Design review of a minibinder against a Bacillus recombinase zinc beta ribbon domain-containing protein

The surface under review is a set of beta strands and their neighbouring loops on a recombinase zinc beta ribbon domain-containing protein from Bacillus. A helical minibinder of 76 residues covers it. All structures and binding changes described here are a computational model's predictions, not experimental observations.

Target sequence, possibly one domain of the protein: MAVFTGKMICSHCEKLYKRKNERGIFKWVCQGYDNYSSCKRIIVDENRMVEFISRRLKIEERSEENIYNLIMHKVDRIQVSDKNDFIVHMVNQEPMYMKEGQIQY

Starting binder: MLSEEELAALSPEEFGREFEAYHEDQPPPPGAYETYSAALKRKLPGSSRMEIERAMLELFVSDNPAAVLRELIRRQ

The binder's fourth helix lies along the target's strands, near Arg77, Gln79, Ser81 and Ile87. Its second helix meets the target's Tyr97, and its third meets the loop carrying Glu94 and Pro95. Every substitution is made in the binder, and each trial builds on the current lead, initially the starting design.

Trial 1. Gly16 to Ala changes a second-helix position with no steady target contact. Predicted affinity shows a gain, and the variant becomes the current lead. Ala16 makes no steady contact either, and binder Arg54 loses a hydrogen bond to the backbone of target Ser11. The contacts do not explain the gain, though alanine favors helices more than glycine does and may steady this one.

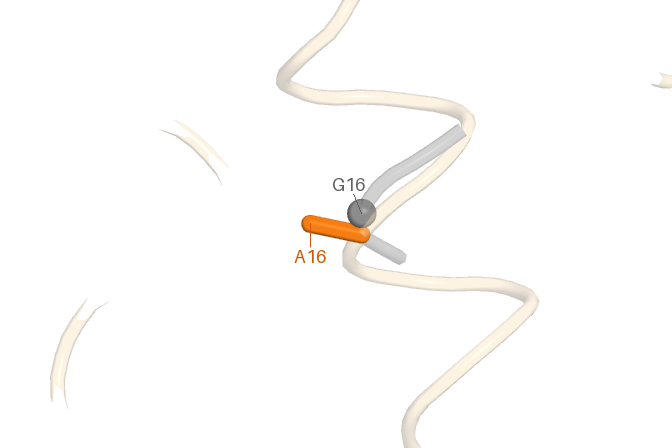
Gly16 to Ala, with no target residue near enough to draw; close-ups show the old side chain in gray, the new one in orange and target residues in blue. These views use one predicted model apiece and draw its polar contacts as dashes; only those that persist from model to model count as bonds in the text.

Trial 2. His23 to Met and Arg54 to Leu are made together. His23, in the second helix, rests against target Tyr97, while Arg54, in the fourth, forms a salt bridge with target Glu14. With these substitutions, modelled affinity falls sharply. The model cannot place the binder with confidence, so new contacts are unknown. Losing the salt bridge is a plausible cause, but this trial cannot separate the two changes.

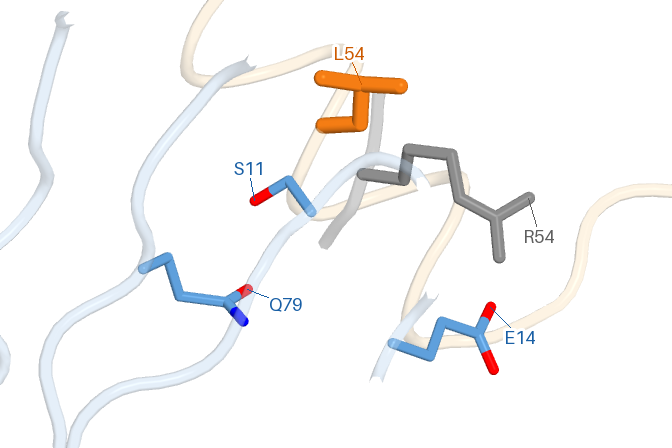
Arg54 to Leu, with target Ser11, Glu14 and Gln79.

Trial 3. Glu53 to Arg reverses a charge in the fourth helix, where Glu53 pairs with target Arg77 and hydrogen-bonds through its backbone to target Gln79. The variant will presumably bind on par with the current lead, which stays in place. Arg53 puts a like charge near Arg77, but keeps the backbone bond and adds packing against Gln79. That packing may offset the lost salt bridge, or the bridge may contribute little.

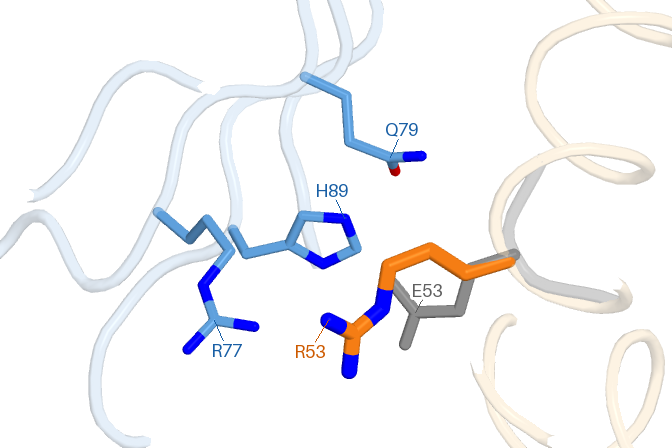
Glu53 to Arg, with target Arg77, Gln79 and His89.

Trial 4. His23 to Leu replaces the imidazole that leans on target Tyr97. This is probably a better binder, and it becomes the current lead. Leu23 also lies against Tyr97, and binder Arg54 recovers its hydrogen bond to the backbone of target Ser11. A moderately sized nonpolar side chain may suit the tyrosine ring better than histidine, whose polar nitrogens are costly to bury.

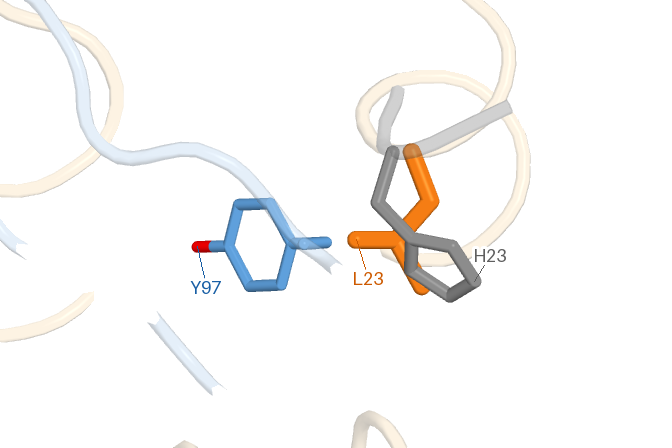
His23 to Leu, beside target Tyr97.

Trial 5. Ala32 to Thr alters a third-helix residue whose backbone hydrogen-bonds to target Glu94. We would expect weaker binding than the current lead's, and alanine is kept. The backbone bond survives, but binder Phe60 loses its contact with target Met98. Threonine branches at its beta carbon and fits helices less well, so it may shift the binder a little.

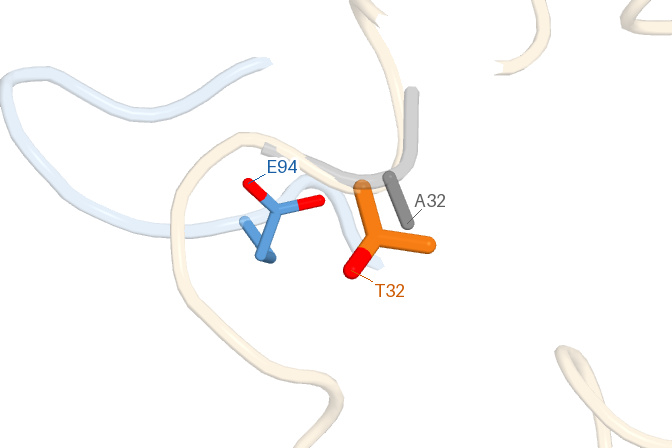
Ala32 to Thr, beside target Glu94.

Trial 6. Leu23 to Phe puts an aromatic ring where leucine touches target Tyr97. Relative to the current lead, it is predicted to disfavor complex formation strongly. Phe23 still touches Tyr97, but binder Tyr22 loses both its hydrogen bond and its packing with that residue. Binder Gln26 gains contacts with target Arg56 and Tyr97. The larger ring seems to displace Tyr22, and the glutamine contacts appear to be poor compensation.

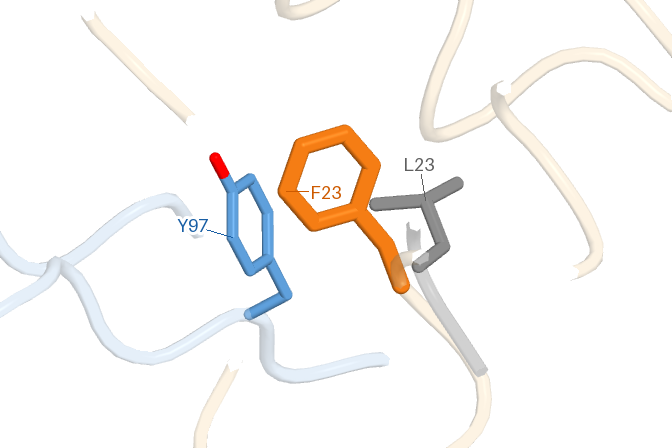
Leu23 to Phe, beside target Tyr97.

Trial 7. Arg54 to Leu, now alone, replaces the side chain that pairs with target Glu14 and hydrogen-bonds to the backbone of target Ser11. The prediction is a large loss of affinity. Leu54 rests against Ser11 but can make neither polar interaction, which suggests that this loop needs a long, positively charged partner. This substitution could by itself account for the result of trial 2, leaving the effect of Met23 unknown.

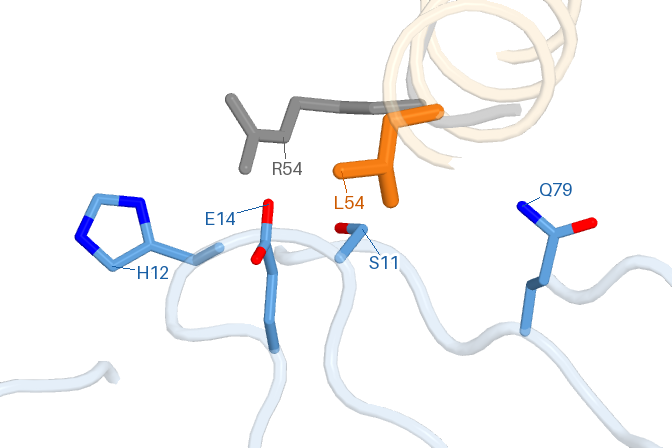
Arg54 to Leu, with target Ser11, His12, Glu14 and Gln79.

Trial 8. Pro27 to Asn, in a loop, comes with Tyr36 to Phe, in the third helix. Neither original residue holds a steady target contact. Computed affinity climbs, and both substitutions enter the current lead. The new residues also lack steady contacts, but binder Tyr22 gains a hydrogen bond to target Glu94, and binder Leu57 packs against target Gln79, as it did in the starting design. The benefit is probably indirect, perhaps through loop flexibility or internal packing, and cannot be assigned to either substitution.

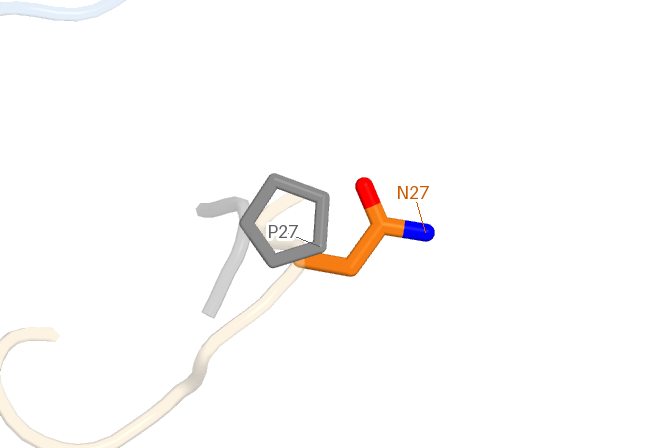
Pro27 to Asn, with no target residue close enough to be shown.

Trial 9. Asn27 to Glu is combined with Phe60 to Met. Asn27 has no steady target contact, whereas Phe60, in the fourth helix, nestles among target Ile87, Tyr97, Met98 and Lys99 and hydrogen-bonds to Lys99 through its backbone. The variant will presumably bind far more weakly than the current lead. No reliable complex emerges. Flexible methionine may fill this site less well than a flat ring, although the new charge at position 27 could also contribute.

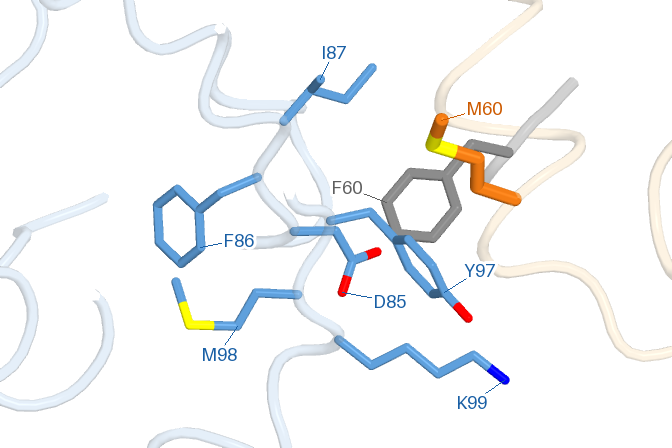
Phe60 to Met, among target residues including Ile87, Tyr97, Met98 and Lys99.

Trial 10. Leu23 to Phe returns on the updated lead, where leucine still contacts target Tyr97. This is probably a much worse binder. Phe23 keeps that contact and binder Gln26 gains contacts with target Tyr97 and Lys99, but binder Tyr22 loses its packing on Tyr97 and its hydrogen bonds to Tyr97 and target Glu94. The repeated pattern supports the inference that Phe23 crowds out its neighbour.

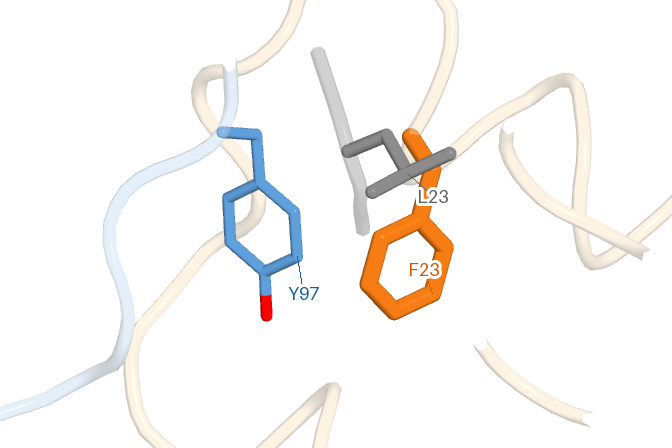
Leu23 to Phe, next to target Tyr97.

Trial 11. Leu23 to Phe is paired with Leu57 to Ile. Leu23 touches target Tyr97, and Leu57, in the fourth helix, lies across target Gln79, Ser81 and Ile87. We would expect far weaker binding than the current lead's. Ile57 keeps those contacts and adds target Ser11. Phe23 stays on Tyr97 and binder Gln26 engages target residues 97 to 99, while binder Tyr22 again loses its contacts. Since Phe23 alone gives a large predicted loss, little can be concluded about isoleucine.

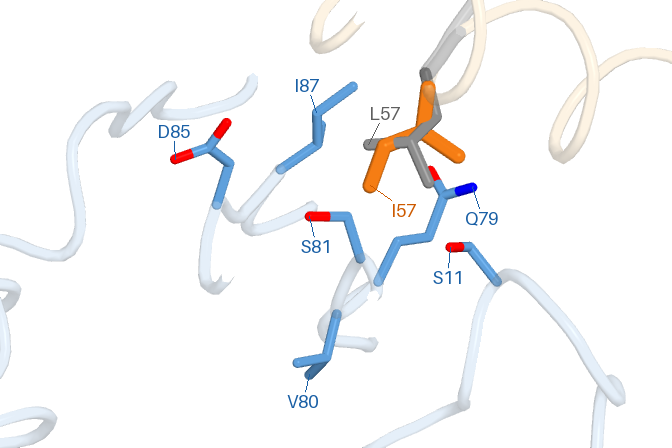
Leu57 to Ile, with target residues including Ser11, Gln79, Ser81 and Ile87.

Trial 12. Phe60 to Trp enlarges the ring lying among target Ile87, Tyr97, Met98 and Lys99. In the model, it strongly disfavors complex formation relative to the current lead. The binder's placement becomes uncertain. Because this substitution stands alone, it suggests that being aromatic is not enough, and that the indole is too bulky or awkwardly shaped for the site.

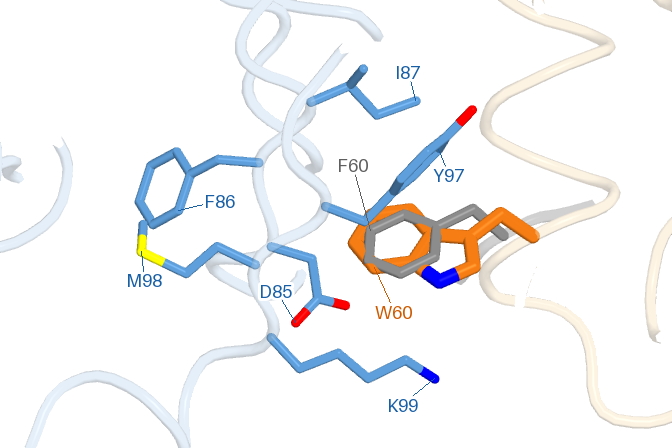
Phe60 to Trp, among target residues including Ile87, Tyr97, Met98 and Lys99.

Trial 13. Tyr22 to Ile and Tyr33 to His are made together. Tyr22, in the second helix, packs against target Tyr97 and hydrogen-bonds to it and to target Glu94. Tyr33, in the third, rests on target His89 and Pro95, with a backbone bond to Glu94. Predicted affinity shows a large loss. Ile22 has no steady target contact. His33 keeps Pro95 and hydrogen-bonds to Tyr97, but loses His89 and the Glu94 bond, while binder Phe19 now touches Tyr97. The shorter side chains probably cover this patch less well, and either could be responsible.

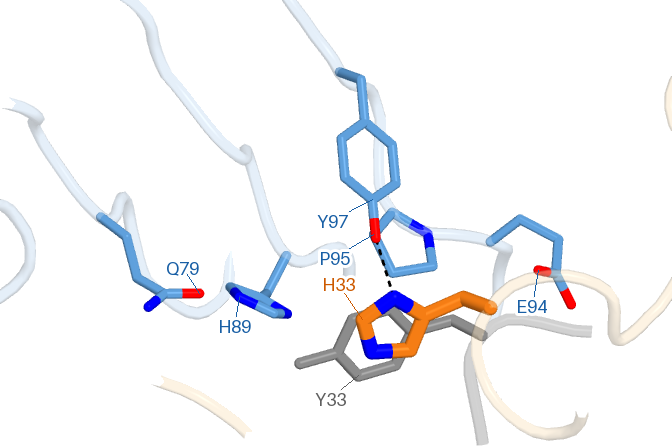
Tyr33 to His, with target Gln79, His89, Glu94, Pro95 and Tyr97.

Trial 14. Tyr22 to Met accompanies Glu53 to Asn. Tyr22 engages target Glu94 and Tyr97, while Glu53 has its salt bridge to target Arg77 and its backbone bond to target Gln79. With these substitutions, computed affinity drops steeply. Met22 only grazes Tyr97, and Asn53 retains just the backbone bond. Position 53 tolerates a charge reversal in trial 3, so losing the tyrosine's ring and hydroxyl is the likelier cause, though it is not isolated here.

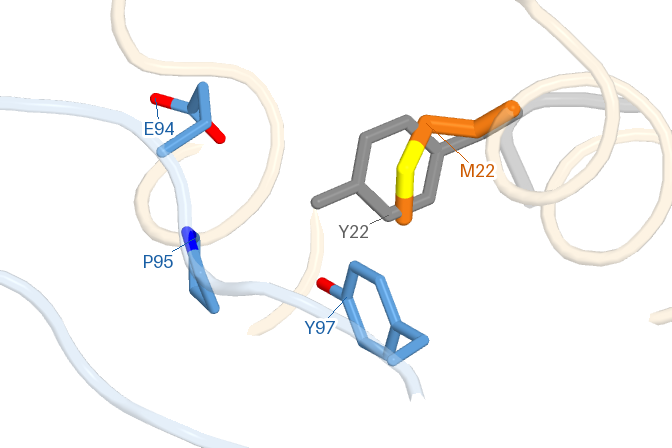
Tyr22 to Met, with target Glu94, Pro95 and Tyr97.

Trial 15. Tyr33 to Trp comes with Leu57 to Met. Tyr33 contacts target His89, Glu94 and Pro95, and Leu57 covers target Gln79, Ser81 and Ile87. The variant will presumably bind much more weakly than the current lead. The model settles on no trustworthy arrangement. Both replacements remain hydrophobic, so altered shape may be the problem at one site or both.

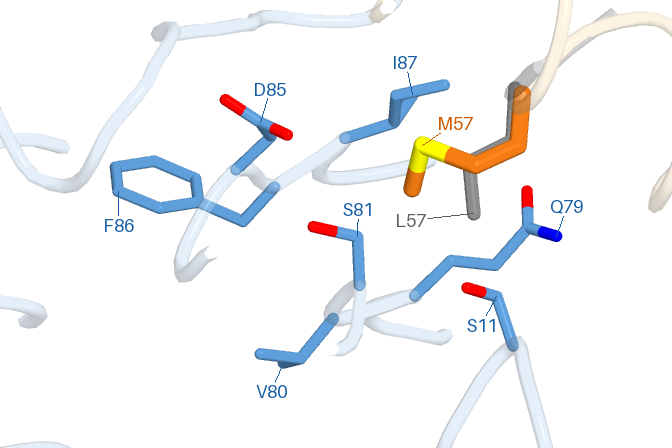
Leu57 to Met, with target residues including Gln79, Ser81 and Ile87.

Trial 16. Met56 to Phe changes a fourth-helix residue that only brushes target Ile87. It is probably a neutral change for binding, and methionine stays in the current lead. Phe56 packs against target Ile87 and Tyr97. There appears to be room for a ring here, but the added contact brings no predicted advantage.

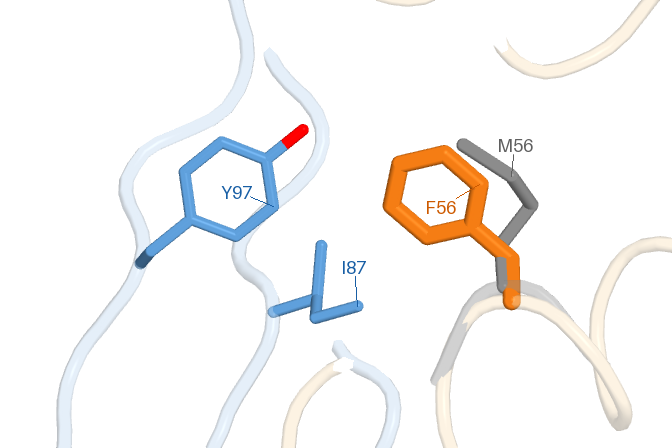
Met56 to Phe, with target Ile87 and Tyr97.

Trial 17. Leu57 to Ser shortens the side chain spanning target Gln79, Ser81 and Ile87. We would expect binding far weaker than the current lead's. The model gives no dependable position for the binder. Small, polar serine probably leaves a gap over the strands, which points to leucine's nonpolar bulk as a mainstay of the interface.

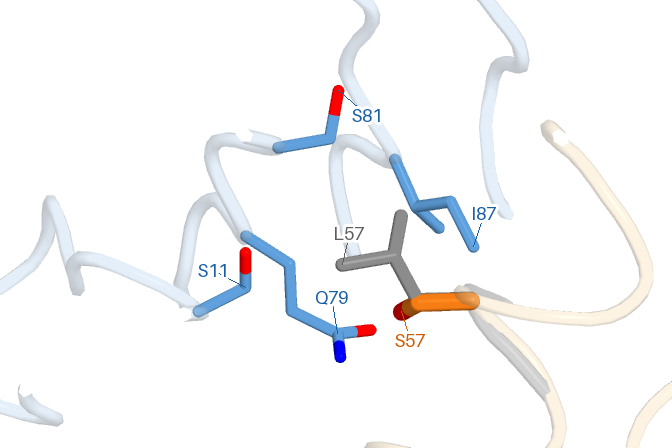
Leu57 to Ser, laid onto the earlier design's pose, with target Ser11, Gln79, Ser81 and Ile87.

Trial 18. Pro28 to Tyr replaces a loop residue that makes only glancing contact with target Glu94. Relative to the current lead, it is predicted to disfavor complex formation, and proline is kept. Tyr28 packs against Glu94, so the contacts alone do not explain the loss. Proline's rigidity may help shape the loop that leads into the third helix.

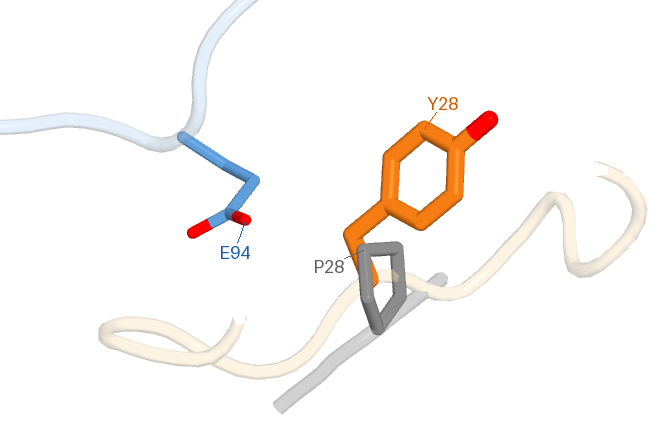
Pro28 to Tyr, beside target Glu94.

Trial 19. Phe60 to His is combined with Ser62 to Thr. Phe60 sits among target Ile87, Tyr97, Met98 and Lys99, while Ser62, in a loop, has no steady target contact. The predicted result is a large loss of affinity. The complex cannot be modelled with confidence. A smaller, more polar ring probably suits the Phe60 site poorly, although Thr62 is not tested separately.

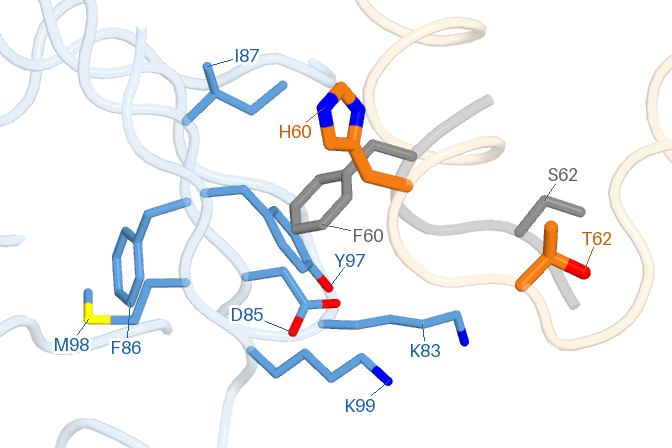
Phe60 to His and Ser62 to Thr, with target residues including Ile87, Tyr97, Met98 and Lys99.

The best design overall is the lead from trial 8, carrying Gly16 to Ala, His23 to Leu, Pro27 to Asn and Tyr36 to Phe. Its interface is modelled with confidence, and it is predicted to bind far better than the starting design.

Final binder: MLSEEELAALSPEEFAREFEAYLEDQNPPPGAYETFSAALKRKLPGSSRMEIERAMLELFVSDNPAAVLRELIRRQ

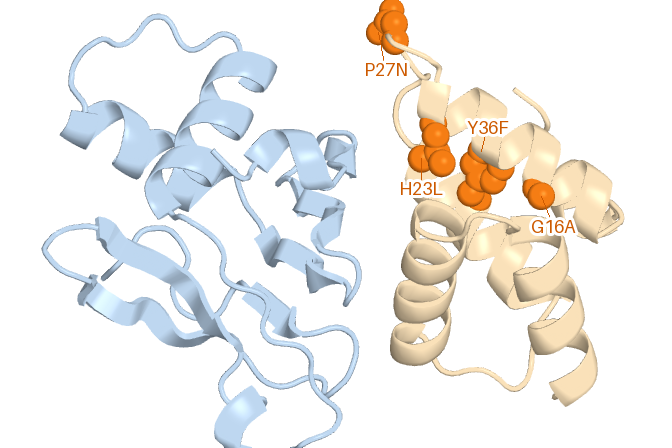
The whole final complex, with the target in pale blue, the binder in pale orange and side chains that differ from the start as orange spheres.

Against this target, the predictions favor closely fitted nonpolar side chains over the strands, with polar contacts to the surrounding loops. On the binder's fourth helix, they favor leucine at position 57 over target Gln79, Ser81 and Ile87, phenylalanine at 60 beside target Ile87 and Tyr97, and arginine at 54 paired with target Glu14. Around target Glu94, Pro95 and Tyr97, they favor leucine at binder position 23 and alanine at 32. They also favor keeping the tyrosines at 22 and 33, although these are only replaced in paired substitutions. Binder Val61 contacts target Lys83 and Asp85 but is untested.

Binder positions 53 and 56 appear more tolerant, and away from the interface the predictions favor Ala16 and the combination of Asn27 with Phe36. They argue most clearly against phenylalanine at 23, leucine at 54, serine at 57 and tryptophan at 60, and less strongly against threonine at 32 and tyrosine at 28. Added bulk is best avoided where it displaces Tyr22 or overfills the Phe60 site, even when it creates new contacts.